# Side-chain replacements in a nanobody against a STAS/SEC14 domain-containing protein

The site on this STAS/SEC14 domain-containing protein from Chloroflexota posed a mixed chemical problem. A binder had to cover hydrophobic helical surface, accommodate the arginines bordering it, and find hydrogen bonds along a loop of serine and glycine.

Target sequence: MPVTLELIENGRVLSVTFIDPWAMSDALSLFPELERIYNAAERPIHALIDARQSKLPSSGALRARESPAFKHPMSGHMAVVGAASVVRAVAETVFRLARFQRVTFFDTYEEGLAFLRTLLAQEAEASADSQATMNS

Starting nanobody: QVQLQESGGGLVQAGGSLRLSCKASGILLSLALTTWYRQAPGKERELVALILDNGRTYTVDSVKGRFTISRDNVQNTVYLEMNNLKPEDTAVYYCNAESAATGDDYWGQGTQVTVSS

Computed backbone of the complex, before any changes:
């Protein structure tokens, strides 16, 4: 499976891993599953995009702009890790065409995951504050 | 109705230069991701250089400093300027354009570049 999905962090982060060689059709085939995951979500689900072993697909990269990860109301922030310079350049074009701004690039997997964990901690604090207000 | 026509290939001595052209009709290359690929006999097609719709460019390491991609928006043409050519650059060179507007991509028929020692 050259493109794989895994829910991590208790279902709050979608880990997507690209291993070369992969085709755009491999990524497009995951869109229905992404849609189902987001439709069932109660809170935004963040994404960790592992591009450490990825090259560009041979064609069709701009089709990625229709991904539920950019369009769905329950999509959260996207952390992209280890993207080579050409992969990042094309990805930035995809994000611009999709009007998607909730993305940060990191050199390492550990940095990207730590960033998403910080977002999850902030969300948990905000929920706790809201519950405390209701109880008071 | 979209057509990409490559030209400028041919036979050249090692150390020589060629300029490839990819002229488009039915698609605006200023609103496309345009990529030059090459394919040598018995090898897989490989990316050589690309130019984004905003004009930024990328060239693979094996040709960096020797090949330059550029675009003329008035002529609706993308170029690949190839200098200091080596026998390993021998291949059929293909132009691909992927429309930002539709997501469809299109290929030219290719142009042969042959570099003799």
């Amino acid at each position: 499976m050259p493109v794989t999905l895994e829910l991590i962090e208790n279902g709050r982060v979608l880990s997507v891993t690209f291993i070369d060689p992969w085709a755009m059709s491999d990524a497009l085939s995951l869109f229905p599953e992404l849609e189902r995951i987001y439709n069932a979500a109660e809170r935004p689900i963040h994404a960790l995009i592992d591009a450490r072993q990825s090259k560009l697909p041979s064609s069709g990269a701009l089709r990625a702009r229709e991904s539920p990860a950019f369009k769905h109301p329950m999509s959260g922030h996207m952390a992209v890790v280890g993207a080579a310079s050409v992969v990042r350049a094309v990805a930035e074009t995809v994000f611009r065409l999709a009007r998607f701004q909730r993305v940060t690039f990191f050199d390492t997997y550990e940095e990207g995951l730590a960033f998403l964990r910080t977002l999850l901690a902030q969300e948990a604090e905000a929920s706790a504050d809201s519950q405390a207000t209701m109880n008071s | 109705q979209v057509q990409l026509q490559e030209s400028g290939g041919g036979l050249v001595q090692a150390g020589g230069s060629l300029r490839l052209s990819c002229k488009a009709s039915g698609i605006l290359l200023s609103l496309a991701l345009t990529t030059w690929y090459r394919q040598a006999p018995g090898k897989e097609r490989e990316l050589v250089a690309l130019i984004l719709d905003n004009g930024r460019t990328y060239t693979v390491d094996s040709v960096k400093g020797r090949f330059t991609i550029s675009r003329d928006n008035v002529q609706n043409t993308v170029y690949l300027e190839m200098n200091n050519l080596k026998p390993e650059d021998t291949a059929v060179y293909y132009c691909n354009a992927e429309s930002a507007a539709t997501g469809d991509d299109y290929w030219g028929q290719g142009t042969q570049v042959t570099v003799s020692s």

All structures and outcomes were computed, so each verdict reflects a prediction and not an assay. Numbering runs sequentially along each chain, without an antibody scheme. Every replacement was made in the binder and compared with the working design, the best so far.

## Round 1: tyrosine 58 to methionine, alanine 100 to glutamate

In CDR2, Tyr58 lay against target Val86. In CDR3, Ala100 touched target Leu97 and hydrogen-bonded through its backbone to target Arg65. The variant was predicted to be on par with the working design. Met58 added target Ser85 and Ala89, and Glu100 formed a salt bridge with target Arg96, but binder Leu52 lost target Ala89, perhaps offsetting the gains.

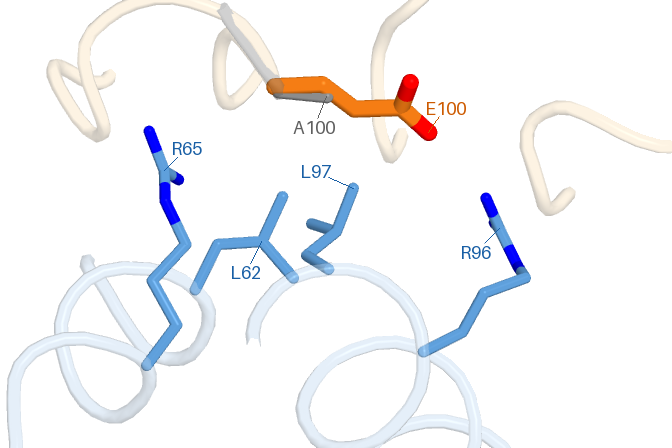
Alanine 100 to glutamate near target Arg65, Arg96 and Leu97, with the old side chain gray, the new one orange and target residues blue. Here and below, any dashes link polar atoms that lie close in one sampled model; the text counts only contacts that most of the models share.

## Round 2: tyrosine 58 to phenylalanine, threonine 102 to glutamine

Tyr58 rested on target Val86, while Thr102 in CDR3 grazed target Arg65. The model indicated that the pair left the interface intact. Both new residues made the same contacts, suggesting that the tyrosine hydroxyl was dispensable.

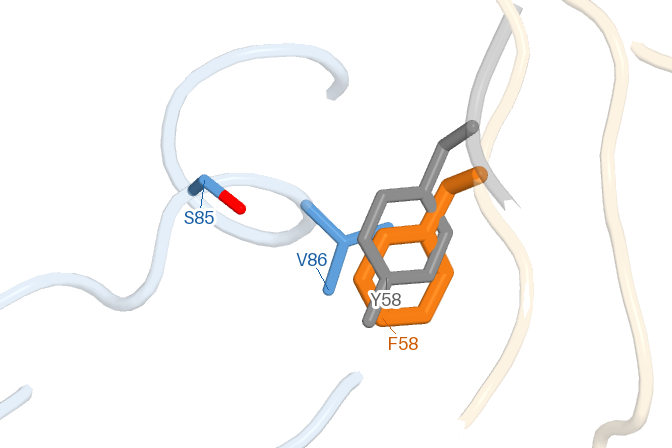
Tyrosine 58 to phenylalanine beside target Ser85 and Val86.

## Round 3: leucine 50 to tryptophan, aspartate 53 to glycine

In CDR2, Leu50 touched target Val86 and Asp53 formed a salt bridge with target Arg96. Predicted affinity sank far below that of the working design. No reliable bound arrangement emerged. Crowding by the indole, loss of the charge pair, or both could have been responsible.

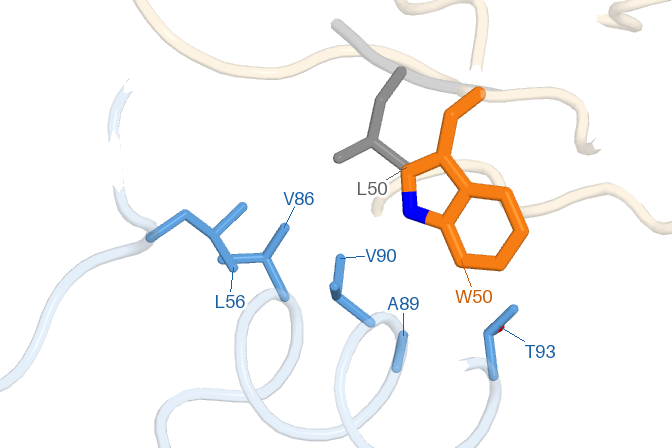
Leucine 50 to tryptophan near target Val86, Ala89 and Val90.

## Round 4: tyrosine 58 to valine

This replacement removed the ring lying against target Val86. Relative to the working design, it gave an equivalent predicted binder. Valine kept that contact, and binder Leu47 joined it, so an aromatic ring appeared unnecessary.

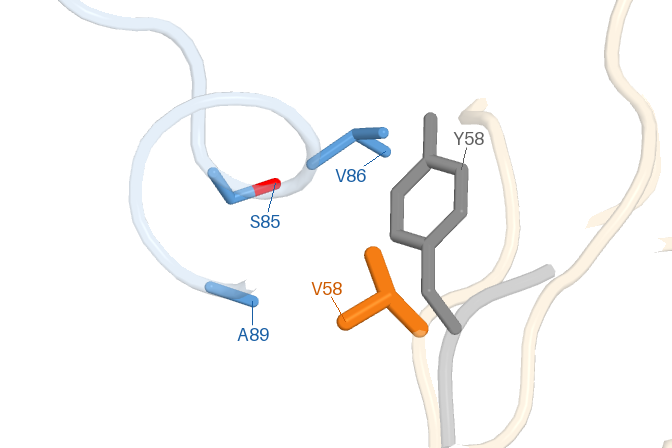
Tyrosine 58 to valine near target Ser85, Val86 and Ala89.

## Round 5: glycine 103 to proline

Gly103 in CDR3 only brushed target Arg63 and Arg65. The variant was modelled as comparable to the working design. Proline remained marginal to Arg63, while binder Thr102 gained a backbone hydrogen bond to Arg65. The loop apparently tolerated stiffening here.

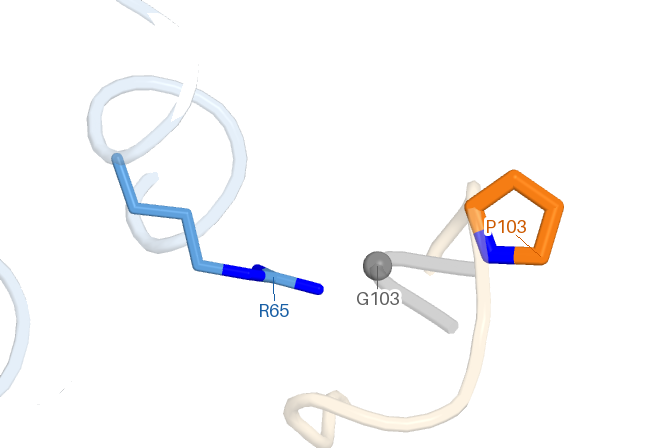
Glycine 103 to proline near target Arg65.

## Round 6: leucine 50 to isoleucine, aspartate 53 to threonine

Leu50 met target Val86, and Asp53 paired with target Arg96. The model indicated a weakened interface. Isoleucine preserved the Val86 contact, but neutral threonine hardly reached Arg96, making the lost salt bridge the likelier cause.

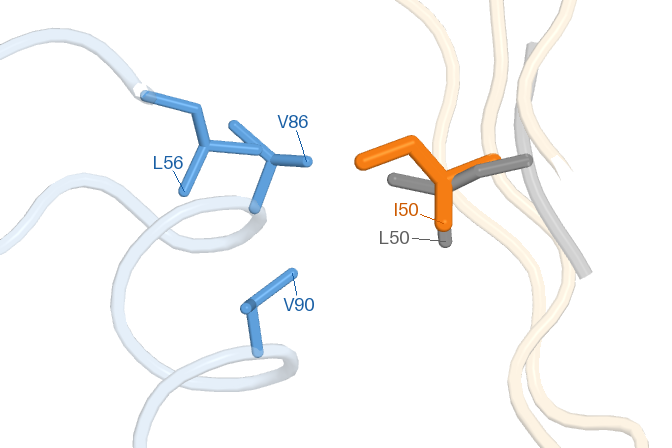
Leucine 50 to isoleucine near target Leu56, Val86 and Val90.

## Round 7: alanine 100 to asparagine, glycine 103 to alanine

Ala100 contacted target Arg65 and Leu97, whereas Gly103 skimmed target Arg63 and Arg65. Predicted affinity rose above that of the working design, and both replacements were carried forward. Asn100 kept the existing contacts, and Ala103 settled against Arg63. The added methyl may have improved the fit and steadied the loop, though neither change was tested alone.

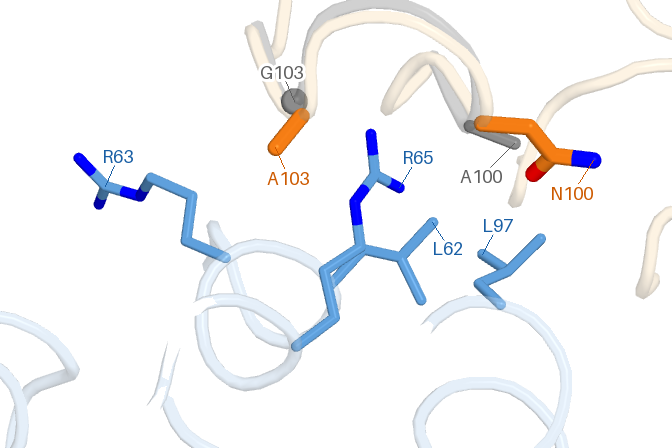
Alanine 100 to asparagine and glycine 103 to alanine near target Arg63, Arg65 and Leu97.

## Round 8: asparagine 96 to arginine

Asn96, at the base of CDR3, had no persistent target contact. Relative to the working design, arginine made a poorer predicted binder. It reached target Ser59, and binder Ala103 met target Leu62. These gains did not explain the decline, although positive charge may have suited this arginine-bearing site poorly.

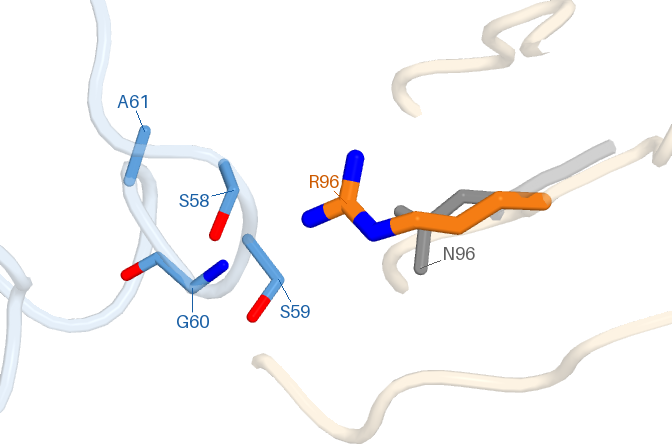
Asparagine 96 to arginine beside the target loop from Ser58 to Gly60.

## Round 9: aspartate 53 to glycine, tyrosine 58 to histidine

Asp53 paired with target Arg96, and Tyr58 covered target Val86. The variant was predicted to bind less well than the working design. His58 retained Val86, while Gly53 made no lasting contact. The missing salt bridge was again a plausible cause, though the polar imidazole may have contributed.

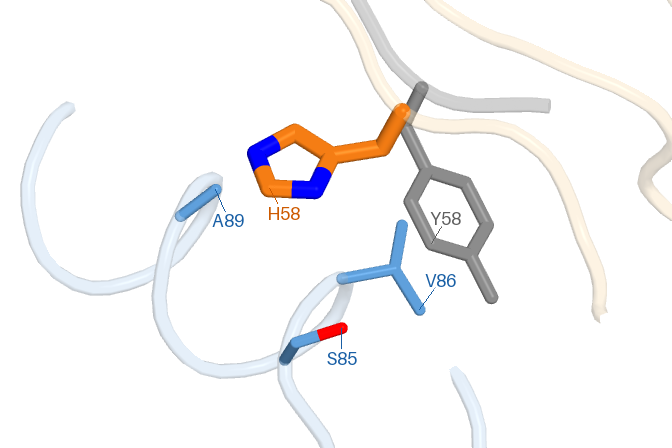
Tyrosine 58 to histidine near target Ser85, Val86 and Ala89.

## Round 10: glutamate 98 to phenylalanine, aspartate 105 to threonine

In CDR3, Glu98 hydrogen-bonded to the target backbone from Gly60 to Arg63, and Asp105 grazed target Ser59. The model indicated a greatly weakened interface. It could not place the binder with confidence. Phenylalanine cannot replace a carboxylate in accepting hydrogen bonds from backbone amides at a helix start, which probably mattered more than the peripheral change.

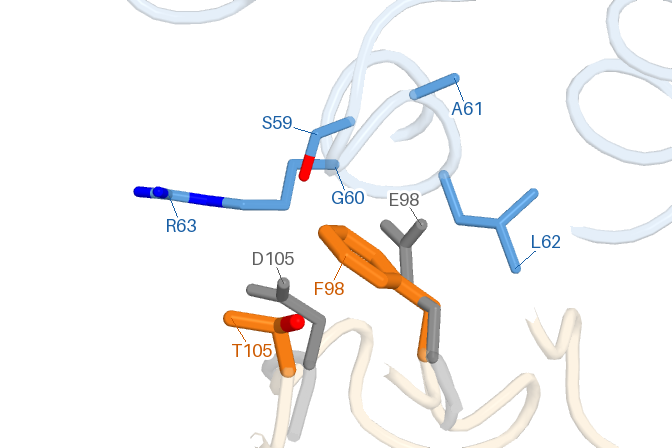
Glutamate 98 to phenylalanine and aspartate 105 to threonine near target Ser59 to Arg63.

## Round 11: leucine 33 to histidine, aspartate 105 to alanine

Leu33 in CDR1 lay against target Leu62, with Asp105 at the fringe of target Ser59. Predicted affinity fell far below that of the working design. His33 touched target Val90 instead of Leu62, and Ala105 had no steady partner. A polar ring probably suited this hydrophobic patch badly, although losing the acid could also have counted.

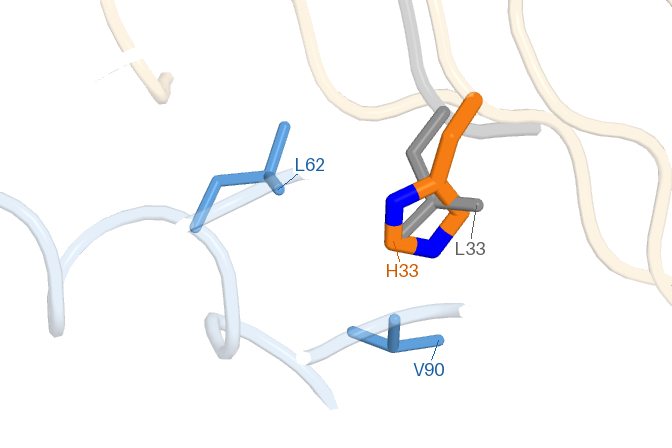
Leucine 33 to histidine near target Leu62 and Val90.

## Round 12: leucine 52 to phenylalanine, serine 99 to lysine

Leu52 in CDR2 touched target Ala89, while Ser99 in CDR3 brushed target Leu62 and Arg65. Relative to the working design, the pair made a poorer predicted binder. Phe52 added target Val90 and Lys99 stayed peripheral, but binder Leu50 lost target Val86 and binder Glu98 lost its hydrogen bond to target Gly60. The ring may have shifted the fit, or lysine may have been repelled by Arg65.

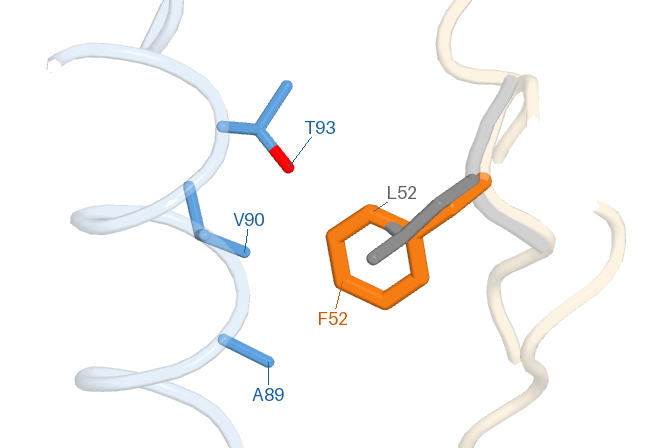
Leucine 52 to phenylalanine near target Ala89, Val90 and Thr93.

## Round 13: serine 99 to valine, asparagine 100 to phenylalanine

Ser99 skirted target Leu62 and Arg65, and Asn100 contacted target Arg65 and Leu97. The variant was predicted to be weaker than the working design. Val99 only grazed Leu62, while Phe100 kept the old contacts and added target Leu62 and Thr93. The broader hydrophobic contact left the decline unexplained.

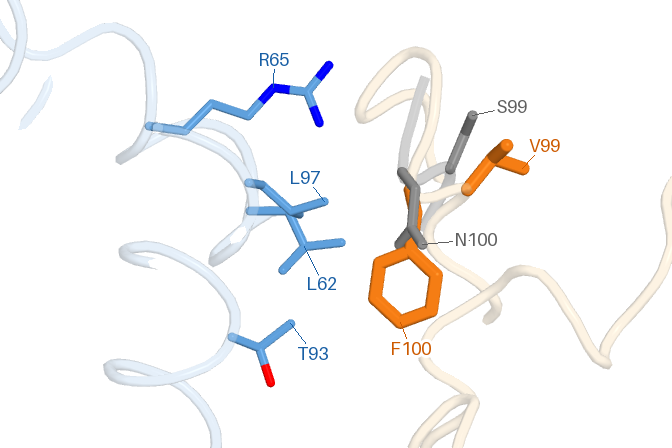
Serine 99 to valine and asparagine 100 to phenylalanine near target Leu62, Arg65, Thr93 and Leu97.

## Round 14: aspartate 53 to glutamine, asparagine 100 to serine

Asp53 engaged target Arg96, and Asn100 met target Arg65 and Leu97. The model indicated a much weaker interface. Ser100 preserved its contacts, whereas Gln53 merely brushed target Thr93. A neutral amide seemed a poor substitute for the charge.

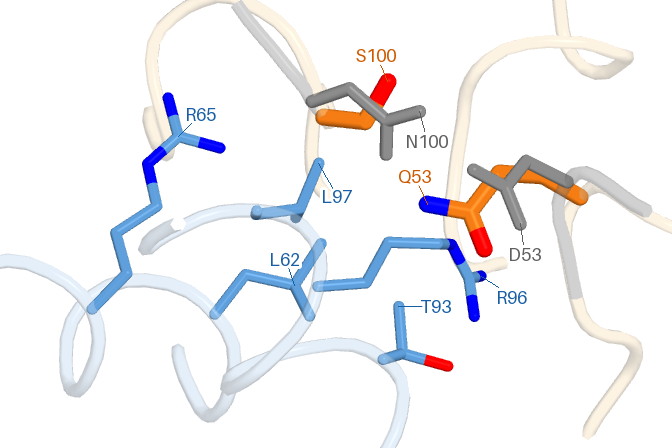
Aspartate 53 to glutamine and asparagine 100 to serine near target Arg65, Thr93, Arg96 and Leu97.

## Round 15: asparagine 96 to threonine, serine 99 to arginine

Asn96 lacked a steady partner, and Ser99 lightly touched target Leu62 and Arg65. Predicted affinity dropped far below that of the working design. Contacts at both positions were unchanged and offered no explanation. Charge repulsion or an altered CDR3 shape remained possible.

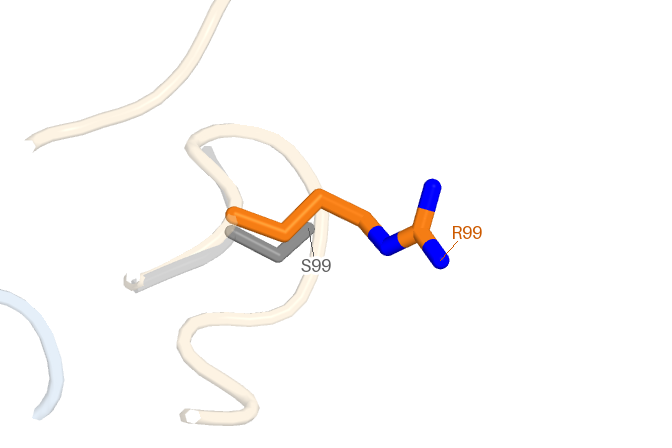
Serine 99 to arginine, with no target residue close enough to be drawn.

## Round 16: aspartate 105 to glutamate

Asp105 only just reached target Ser59. Relative to the working design, glutamate made a better predicted binder and was retained. It hydrogen-bonded to Ser59 and lay against both that residue and target Gly60, while binder Ala103 met target Leu62. With charge unchanged, the extra methylene probably supplied the necessary reach.

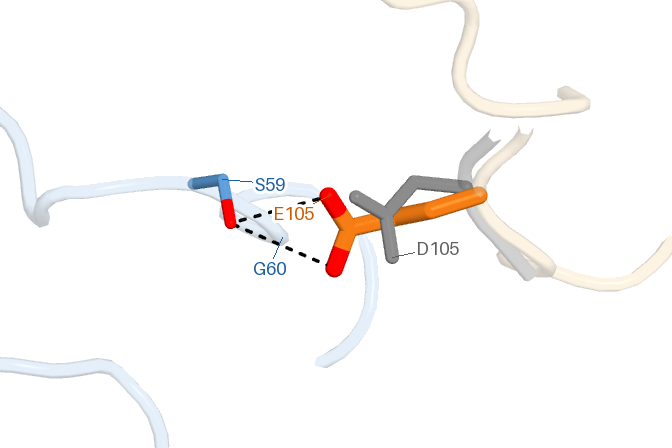
Aspartate 105 to glutamate beside target Ser59 and Gly60.

## Round 17: leucine 31 to serine, tyrosine 58 to phenylalanine

Leu31 in CDR1 had no stable target contact, and Tyr58 touched target Val86. The variant was predicted to bind better than the working design, and both replacements were kept. Ser31 made no steady contact either, while Phe58 spread across target Ser85, Val86 and Ala89. That fit may have helped, but the round 2 variant containing Phe58 had shown no gain, so Ser31 or the intervening changes may also have mattered.

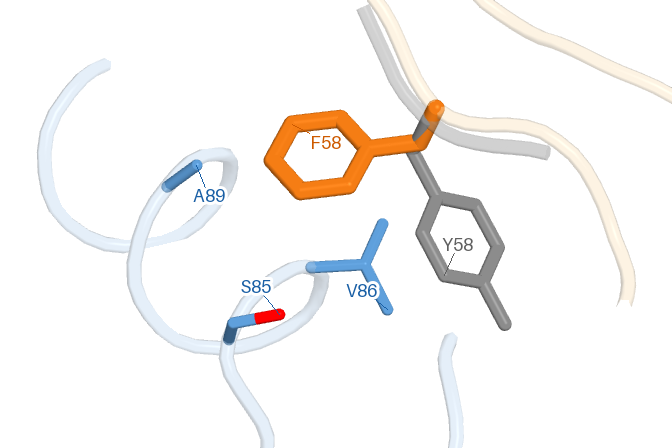
Tyrosine 58 to phenylalanine near target Ser85, Val86 and Ala89.

## Round 18: aspartate 53 to tryptophan, threonine 102 to glutamine

Asp53 held its salt bridge to target Arg96, and Thr102 grazed target Arg65. The model indicated a severely weakened interface. Trp53 leaned on Arg96 without pairing its charge, binder Ala103 lost target Leu62, and binder Glu105 lost target Gly60. Gln102 remained peripheral and had been tolerated in round 2, pointing to position 53.

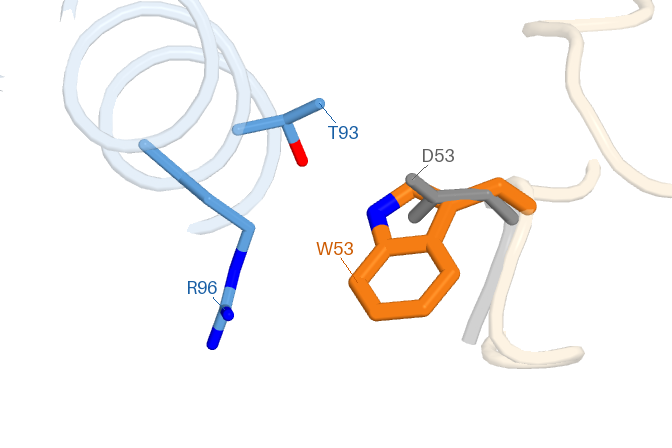
Aspartate 53 to tryptophan near target Thr93 and Arg96.

## The final design

The round 17 design was the best overall and was predicted to bind far better than the start, with a confidently modelled interface. It carried leucine 31 to serine, tyrosine 58 to phenylalanine, alanine 100 to asparagine, glycine 103 to alanine and aspartate 105 to glutamate.

Final nanobody: QVQLQESGGGLVQAGGSLRLSCKASGILLSSALTTWYRQAPGKERELVALILDNGRTFTVDSVKGRFTISRDNVQNTVYLEMNNLKPEDTAVYYCNAESNATADEYWGQGTQVTVSS

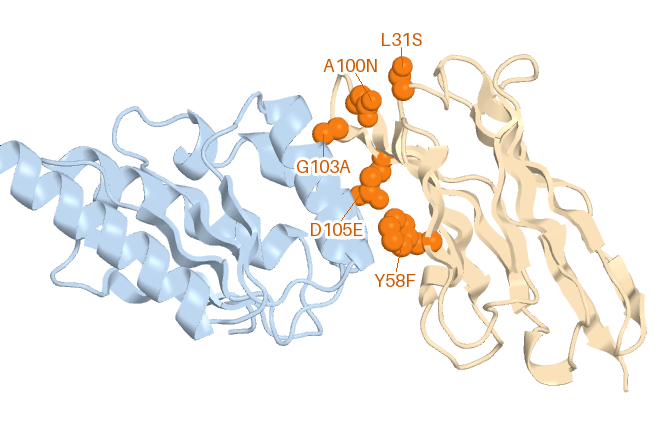
The final complex, with the target pale blue, the binder pale orange and side chains that differ from the start as orange spheres.

## What the predictions favored

The predictions favored well-placed acids on the binder: Asp53 opposite target Arg96, Glu98 against the target backbone from Gly60 to Leu62, and Glu105 reaching target Ser59. Framework Tyr37 and Trp107 supported the hold on the loop at target Ser58 and Ser59, respectively.

On the helices, they favored binder Leu33 against target Leu62, Leu52 against target Ala89, and Phe58 over target Val86, although position 58 tolerated other hydrophobic residues. In CDR3, they favored Asn100 beside target Leu97, its backbone bonded to target Arg65, together with a small Ala103 against target Leu62 and Arg63.

Variants fared worse in the predictions when they lost the acid at binder position 53 or 98, placed histidine at 33, added aromatic bulk at 50, 52 or 100, or introduced positive charge at 96 or 99. Apart from arginine at 96, these warnings came from paired replacements, so individual blame remained an inference.